Designing a minibinder against TusB

A lone tryptophan, one residue from the end of the chain, marks the binding site on the target, the sulfurtransferase complex subunit TusB from Oceanospirillaceae. The site comprises the strand bearing that tryptophan, the preceding helix and the loop between them.

Target sequence: MTLHTINKTPAESGALKDCLSALSEGDALILIENAVYAAMPAYAELFTRLPGSVQGYLLDADAQARGLQDLNPDFRVIDYDGFVELSCRYQKVVSWF

Starting binder, 63 residues: GPPQEFVPIPVKVEGKTYLVLVPVEIADPDDKPKEIKAVREGDTAVVNLILESGKVVEVIAKL

Folding the sequences together gives this model.
């Protein structure tokens, strides 16, 4: 099982699209840096086909730095310590750029 | 760009835990660290791992 990190918006690169195509049951994904914008309602359609076992996360600090509110409620908001703990539940981290 | 694969290793540096991502080309996910040493050098740390296999790995981590 793999934790996927994405740091770019769909407008910046294909990273998120490619990640979503590569997900397996039991994987997780975390939005960091600019990718937190993908949790806005305008991008909600991208996540409608996620396997039910895949949990999405985003870093609170990155969302706060960008003034984001009313984000997609399917994403769990975590802090950096939560990110460290989450990452250690997985054998591998795959970062998409 | 192409995705990059890492082994996530929690490393304590001066009392705070950081996520150090070690490329899978350097560290096998199944070869767990048995000893971790980290020395802060400004905004980075030099992290030395001794893996269960006996393999020695050094990475530079941004803090």
């Amino acid at each position: 099982m793999t934790l996927h990190t994405i740091n770019k918006t769909p407008a910046e690169s294909g990273a998120l699209k490619d990640c979503l195509s590569a997900l397996s049951e039991g994987d997780a994904l975390i939005l960091i840096e600019n990718a937190v914008y993908a949790a806005m309602p305008a991008y909600a359609e991208l996540f409608t086909r996620l396997p039910g076992s895949v949990q999405g996360y985003l870093l609170d600090a990155d969302a706060q730095a960008r003034g984001l509110q009313d984000l997609n409620p399917d994403f769990r908001v975590i802090d950096y310590d939560g990110f460290v703990e989450l990452s250690c539940r997985y054998q591998k981290v795959v970062s998409w750029f | 760009g192409p995705p990059q694969e890492f082994v996530p290793i929690p490393v304590k540096v001066e009392g705070k835990t950081y996520l150090v991502l070690v490329p899978v080309e350097i560290a096998d996910p199944d070869d767990k660290p048995k000893e971790i040493k980290a020395v802060r050098e400004g905004d980075t740390a030099v992290v030395n791992l001794i893996l269960e296999s006996g393999k020695v790995v050094e990475v530079i981590a941004k803090l």

The binder's first strand pairs with the target strand K92 to W96, while its first and second strands both meet the target helix that runs through Y80, F83, V84, E85, S87 and C88. All structures and binding outcomes here are computer predictions from a model's assessment of the interface, not measurements. Each mutant is made from the parent sequence, meaning the best design so far, and compared with it.

Mutant 1. Q: Binder E5, in the first strand, forms a salt bridge with target K92 and rests against V94. What does E5Q do?

A: It scores far below the parent sequence, which is kept. Q5 still touches target V94 and makes a hydrogen bond to K92, so the likely cost is giving up a charge pair with nothing to compensate.

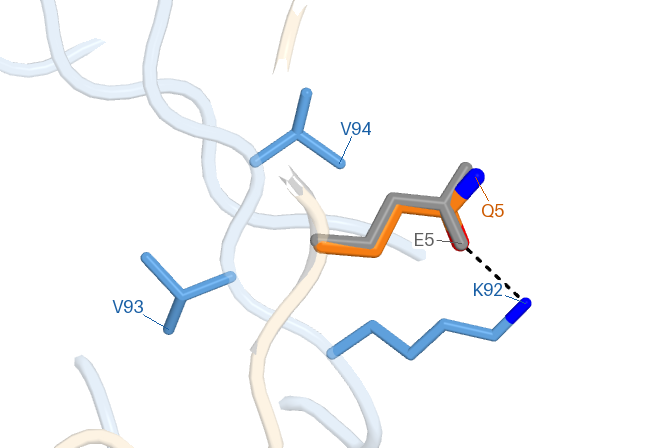
E5Q beside target K92, V93 and V94, with the old side chain in gray, the new one in orange and target residues in blue. The close-ups each come from a single predicted structure, whose polar contacts are dashed; the text counts only contacts that most of the models share.

Mutant 2. Q: Binder P2, in a loop, grazes target F97. In the first strand, Q4 pairs its backbone with target S95, and P8 nestles against target S87, K92 and V93. How does P2W/Q4S/P8L fare?

A: This is a far poorer predicted binder and is dropped. It cannot be placed reliably on the target, so its contacts are unknown, and none of the three replacements can be singled out.

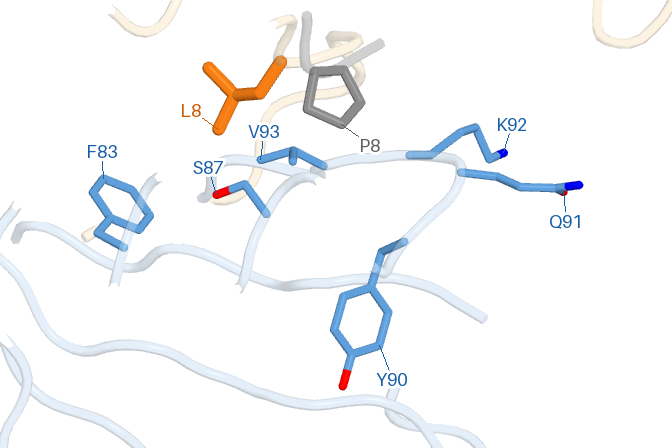
P8L, overlaid on the parent sequence's pose, near target F83, S87, K92 and V93.

Mutant 3. Q: Binder P8 touches target S87, K92 and V93, and the binder's loop residue P29 lies against target Q91 and K92. What follows from P8N/P29E?

A: The mutant scores far below the parent sequence and is set aside, with no dependable bound structure. Exchanging two rigid rings for flexible polar side chains may cost both packing and backbone shape.

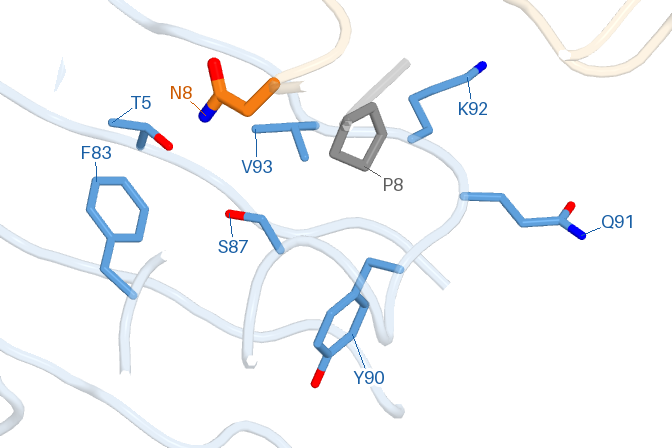
P8N among target F83, S87, Y90, Q91, K92 and V93.

Mutant 4. Q: Binder Y18, in the second strand, only brushes target Y80 and V84. What happens when it changes along with the closely packed P8, in P8E/Y18K?

A: Predicted binding is much poorer, and the parent sequence stays. No clear docking arrangement emerges. Burying a charge near target V93 could be costly, although Y18K may also contribute.

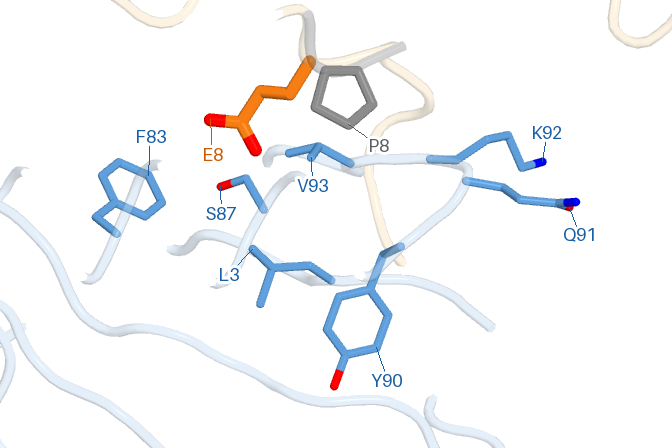
P8E, overlaid on the parent sequence's pose, near target F83, S87, K92 and V93.

Mutant 5. Q: Binder Q4 shares a backbone hydrogen bond with target S95, and binder L21, in the second strand, leans on target V93. Where does Q4P/L21H land?

A: It scores far below the parent sequence and is discarded, its position on the target uncertain. Proline lacks the amide hydrogen used in strand pairing, and histidine is a more polar neighbor for valine, so either replacement could be responsible.

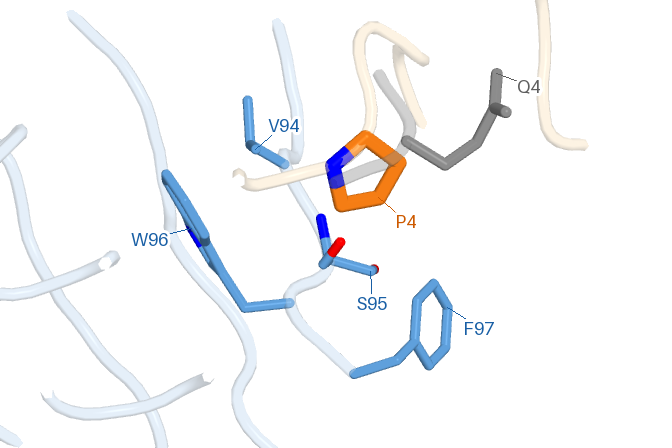
Q4P, overlaid on the parent sequence's pose, beside target V94, S95, W96 and F97.

Mutant 6. Q: In the binder's second strand, T17 skims target Y80 and V84, while L19 contacts target F83 and S87 and hydrogen-bonds through its backbone to Y80. What is the effect of T17Y/L19V?

A: The result is a poorer predicted binder, which is not kept. Y17 only grazes target V84, and V19 touches F83, V84 and S87 but loses the bond to Y80. Leucine's shape may suit this helix better, though the two replacements are not separated.

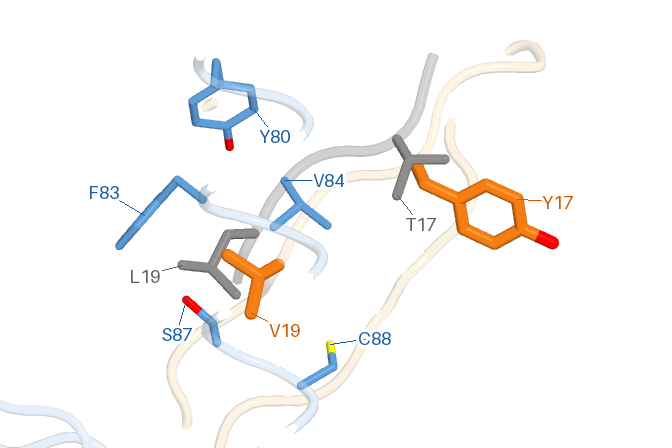
L19V and T17Y facing target Y80, F83, V84, S87 and C88.

Mutant 7. Q: Binder G1, at the tip of the chain, makes a backbone hydrogen bond with target F97, and binder T17 lightly touches target Y80 and V84. How does G1F/T17L compare?

A: It scores far below the parent sequence and is dropped. Binder L17 now packs against target V84, and binder E5 against target K92, but F1 finds no lasting contact. Losing the terminal hydrogen bond may outweigh the added packing.

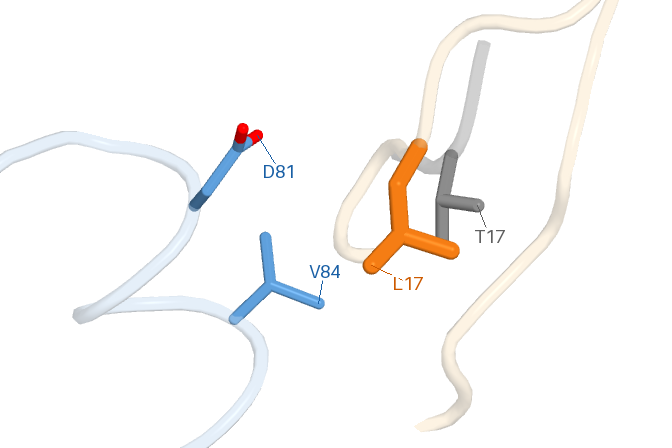
T17L beside target D81 and V84.

Mutant 8. Q: In the binder's first strand, V7 scarcely reaches target Q91, whereas P8 sits against target S87, K92 and V93. What comes of V7L/P8L?

A: A far poorer predicted binder results, and the parent sequence stands. As with the earlier mutant containing P8L, no reliable complex is found. This suggests that hydrophobicity cannot substitute for proline's compact ring, although P8L is accompanied both times.

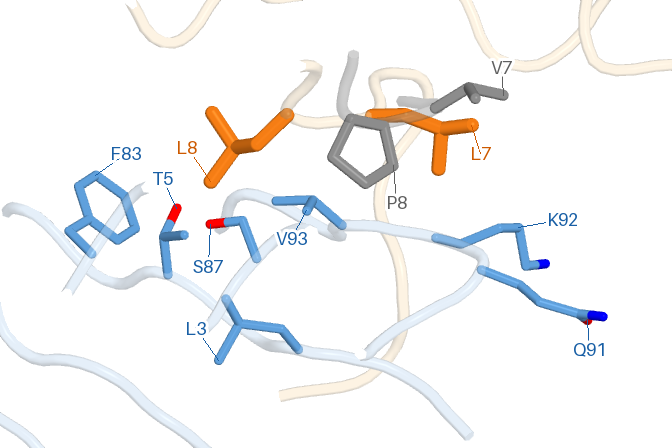
P8L and V7L, overlaid on the parent sequence's pose, near target F83, S87, Q91, K92 and V93.

Mutant 9. Q: Binder E5 pairs its charge with target K92 and touches V94, and binder P10, further along the first strand, rests on target C88. What does E5T/P10K do?

A: It scores above the parent sequence, and both replacements carry forward. T5 packs against target K92 and V94, while K10 lies along V84, E85 and C88 and forms a salt bridge with E85. Binder P8 also gains contact with target C88, and binder L19 with target V84. The new charge pair and packing plausibly repay the lost bridge to K92, and threonine suits strands, but neither replacement is tested alone.

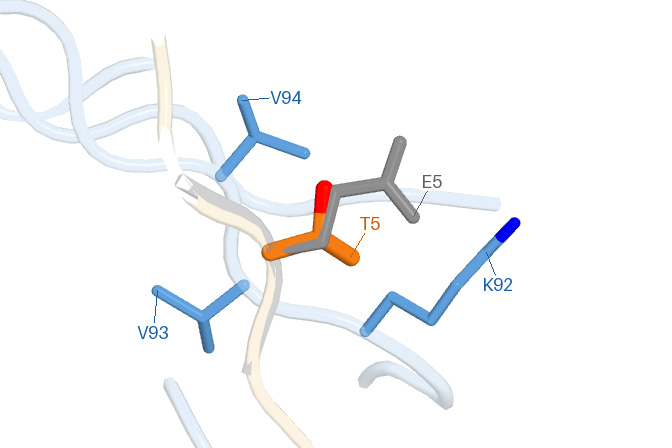
E5T beside target K92, V93 and V94.

Mutant 10. Q: Binder I9, in the first strand, makes only glancing contact with target C88. How does I9Y fare?

A: This is a better predicted binder and becomes the parent sequence. Y9 still only grazes target C88, while binder K10 loses its packing with C88 and binder P29 with target K92. The contacts do not explain the gain.

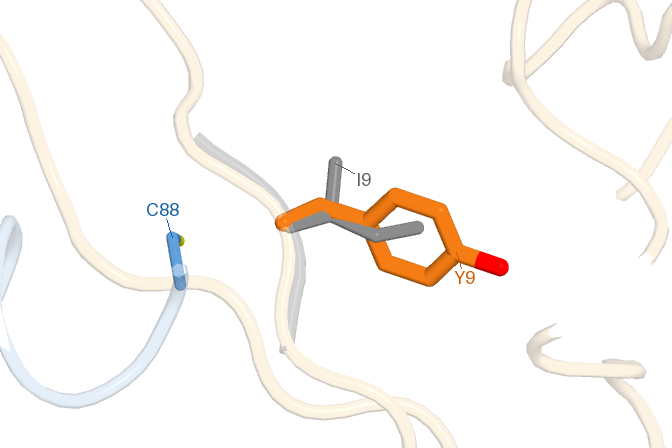
I9Y beside target C88.

Mutant 11. Q: Binder P8 now touches target S87, C88, K92 and V93, and its neighbor Y9 brushes C88. What is the outcome of P8D/Y9F?

A: The mutant scores far below the parent sequence and is set aside, with no trustworthy placement. Y9F removes only a hydroxyl group, so the likelier cause is a charged aspartate in proline's snug position.

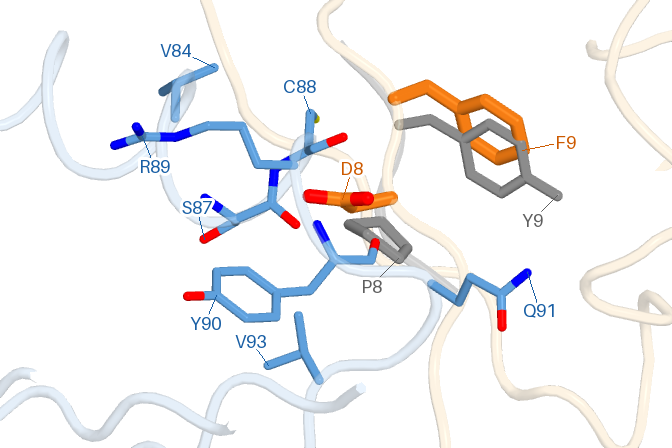
P8D and Y9F, overlaid on the parent sequence's pose, near target S87, C88, Q91 and V93.

Mutant 12. Q: Binder F6, in the first strand, pairs its backbone with target V93. Binder L19 bonds to target Y80 and covers F83, V84 and S87. Where does F6L/L19I land?

A: It is a poorer predicted binder and is not retained. Both positions keep their contacts, and L6 adds packing against target V93. Binder K10 and P29 regain target C88 and K92 respectively, while binder Q4 and P8 lose their packing with target F97 and C88. These mixed shifts offer no clear explanation.

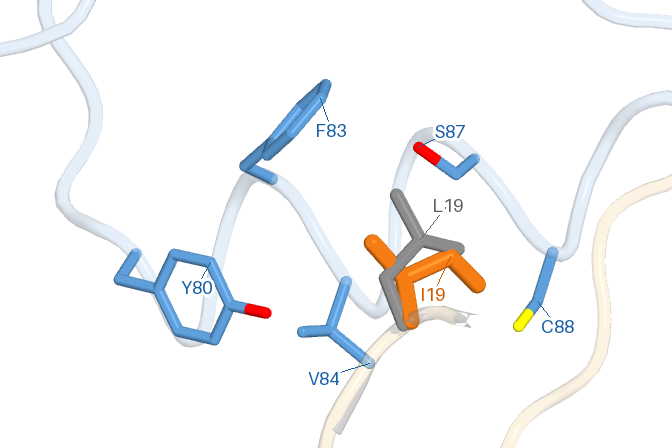
L19I facing target Y80, F83, V84, S87 and C88.

Mutant 13. Q: Binder Q4 pairs with target S95 and touches F97, binder F6 pairs with target V93, and A27, in a binder loop, has no stable target contact. What follows from Q4K/F6W/A27I?

A: The mutant scores above the parent sequence, and all three replacements carry forward. K4 keeps the contacts of Q4, and I27 still has no steady partner. W6 retains the backbone pairing, packs against target V93 and hydrogen-bonds to S95. Binder K10 and V24 also pick up target C88 and K92 respectively. Tryptophan's broad ring and NH donor offer a plausible reason, though its share is not isolated.

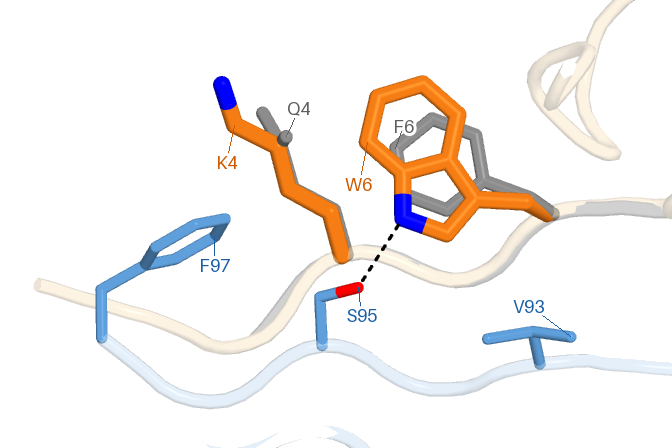
F6W and Q4K beside target V93, S95 and F97.

Mutant 14. Q: Binder L19 bonds to target Y80 and packs against the helix, and D30, in a binder loop, hydrogen-bonds to target Q91. How does L19M/D30S compare?

A: Predicted binding is poorer, so the parent sequence stays. M19 touches target F83, V84 and S87 but loses the Y80 bond, S30 has no lasting contact, and binder V24 leaves target K92. Either missing hydrogen bond could account for the decline.

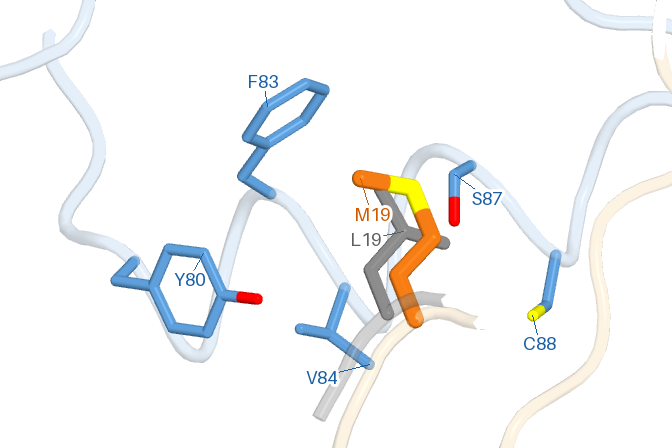
L19M facing target Y80, F83, V84, S87 and C88.

Mutant 15. Q: Binder P8 rests on target S87, C88 and V93, and binder L19 engages target Y80, F83, V84 and S87. What does P8R/L19M do?

A: It scores far below the parent sequence and is discarded. R8 keeps proline's partners and adds hydrogen bonds to the backbone of target S87, Y90 and Q91. However, binder M19 loses target Y80 and V84, binder T5 loses target K92, and binder K10 loses target V84 and the salt bridge with E85. Since the other L19M mutant suffers less, arginine probably adds harm by unsettling neighboring contacts.

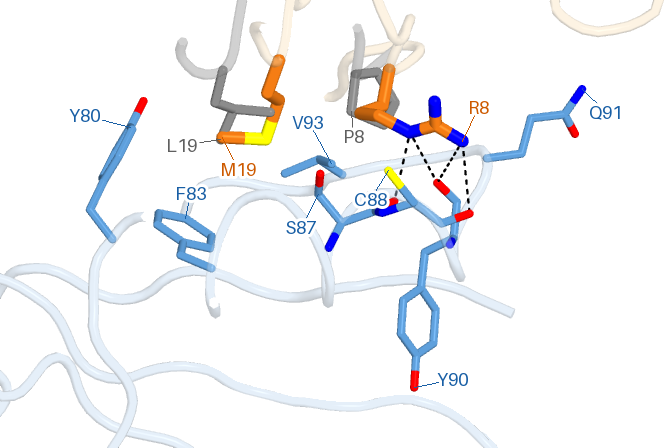
P8R and L19M with target Y80, F83, S87, C88, Y90, Q91 and V93.

Mutant 16. Q: Binder W6 engages target V93 and S95, binder P8 touches target S87, C88 and V93, and binder Y18 skims target Y80 and V84. What comes of W6V/P8H/Y18M?

A: This is a much poorer predicted binder, and the parent sequence is kept. No reliable complex is available to inspect. Shrinking position 6 while enlarging position 8 may spoil the fit around target V93.

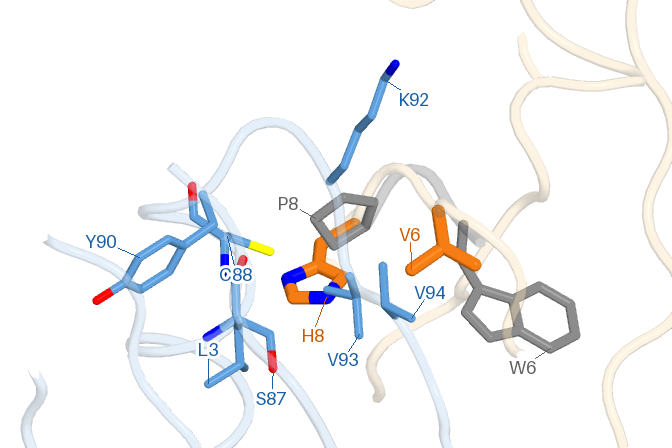
P8H and W6V, overlaid on the parent sequence's pose, near target S87, C88, K92, V93 and V94.

The best design overall is mutant 13, which carries Q4K/E5T/F6W/I9Y/P10K/A27I. It is a far better predicted binder than the starting design, and its interface is modelled with confidence.

Final sequence: GPPKTWVPYKVKVEGKTYLVLVPVEIIDPDDKPKEIKAVREGDTAVVNLILESGKVVEVIAKL

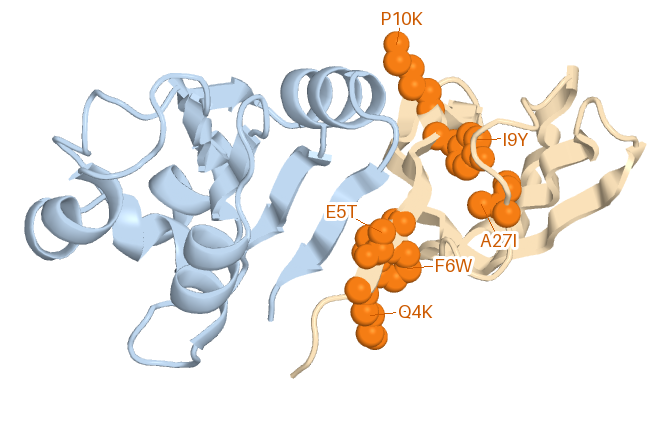
The whole final complex, with the target in pale blue, the binder in pale orange and side chains that differ from the start as orange spheres.

The predictions favor a binder that pairs with the target's last strand and also covers the adjacent helix. Binder positions 4 and 6 supply backbone hydrogen bonds to target S95 and V93, with tryptophan at 6 adding packing and a further hydrogen bond. Threonine at 5 fits against target K92 and V94, in company with a lysine at 10 that reaches target E85. Proline at 8 spans target S87, C88 and V93, and leucine at 19 covers target F83, V84 and S87 while its backbone bonds to Y80. Tyrosine at 9 is favored for reasons the contacts leave open. Around this core, binder P3 meets target W96, binder L21 and V24 meet target V93 and K92, and binder P29 and D30 meet target Q91.

The predictions weigh most heavily against replacing binder P8: every mutant that does so scores far below its parent sequence, whether the new side chain is hydrophobic, polar or charged. They also disfavor valine, isoleucine or methionine at 19, as well as Q4P/L21H and G1F/T17L, though all of this evidence comes from combined replacements. E5Q alone is strongly disfavored, which suggests keeping a salt bridge to the target unless other contacts take its place.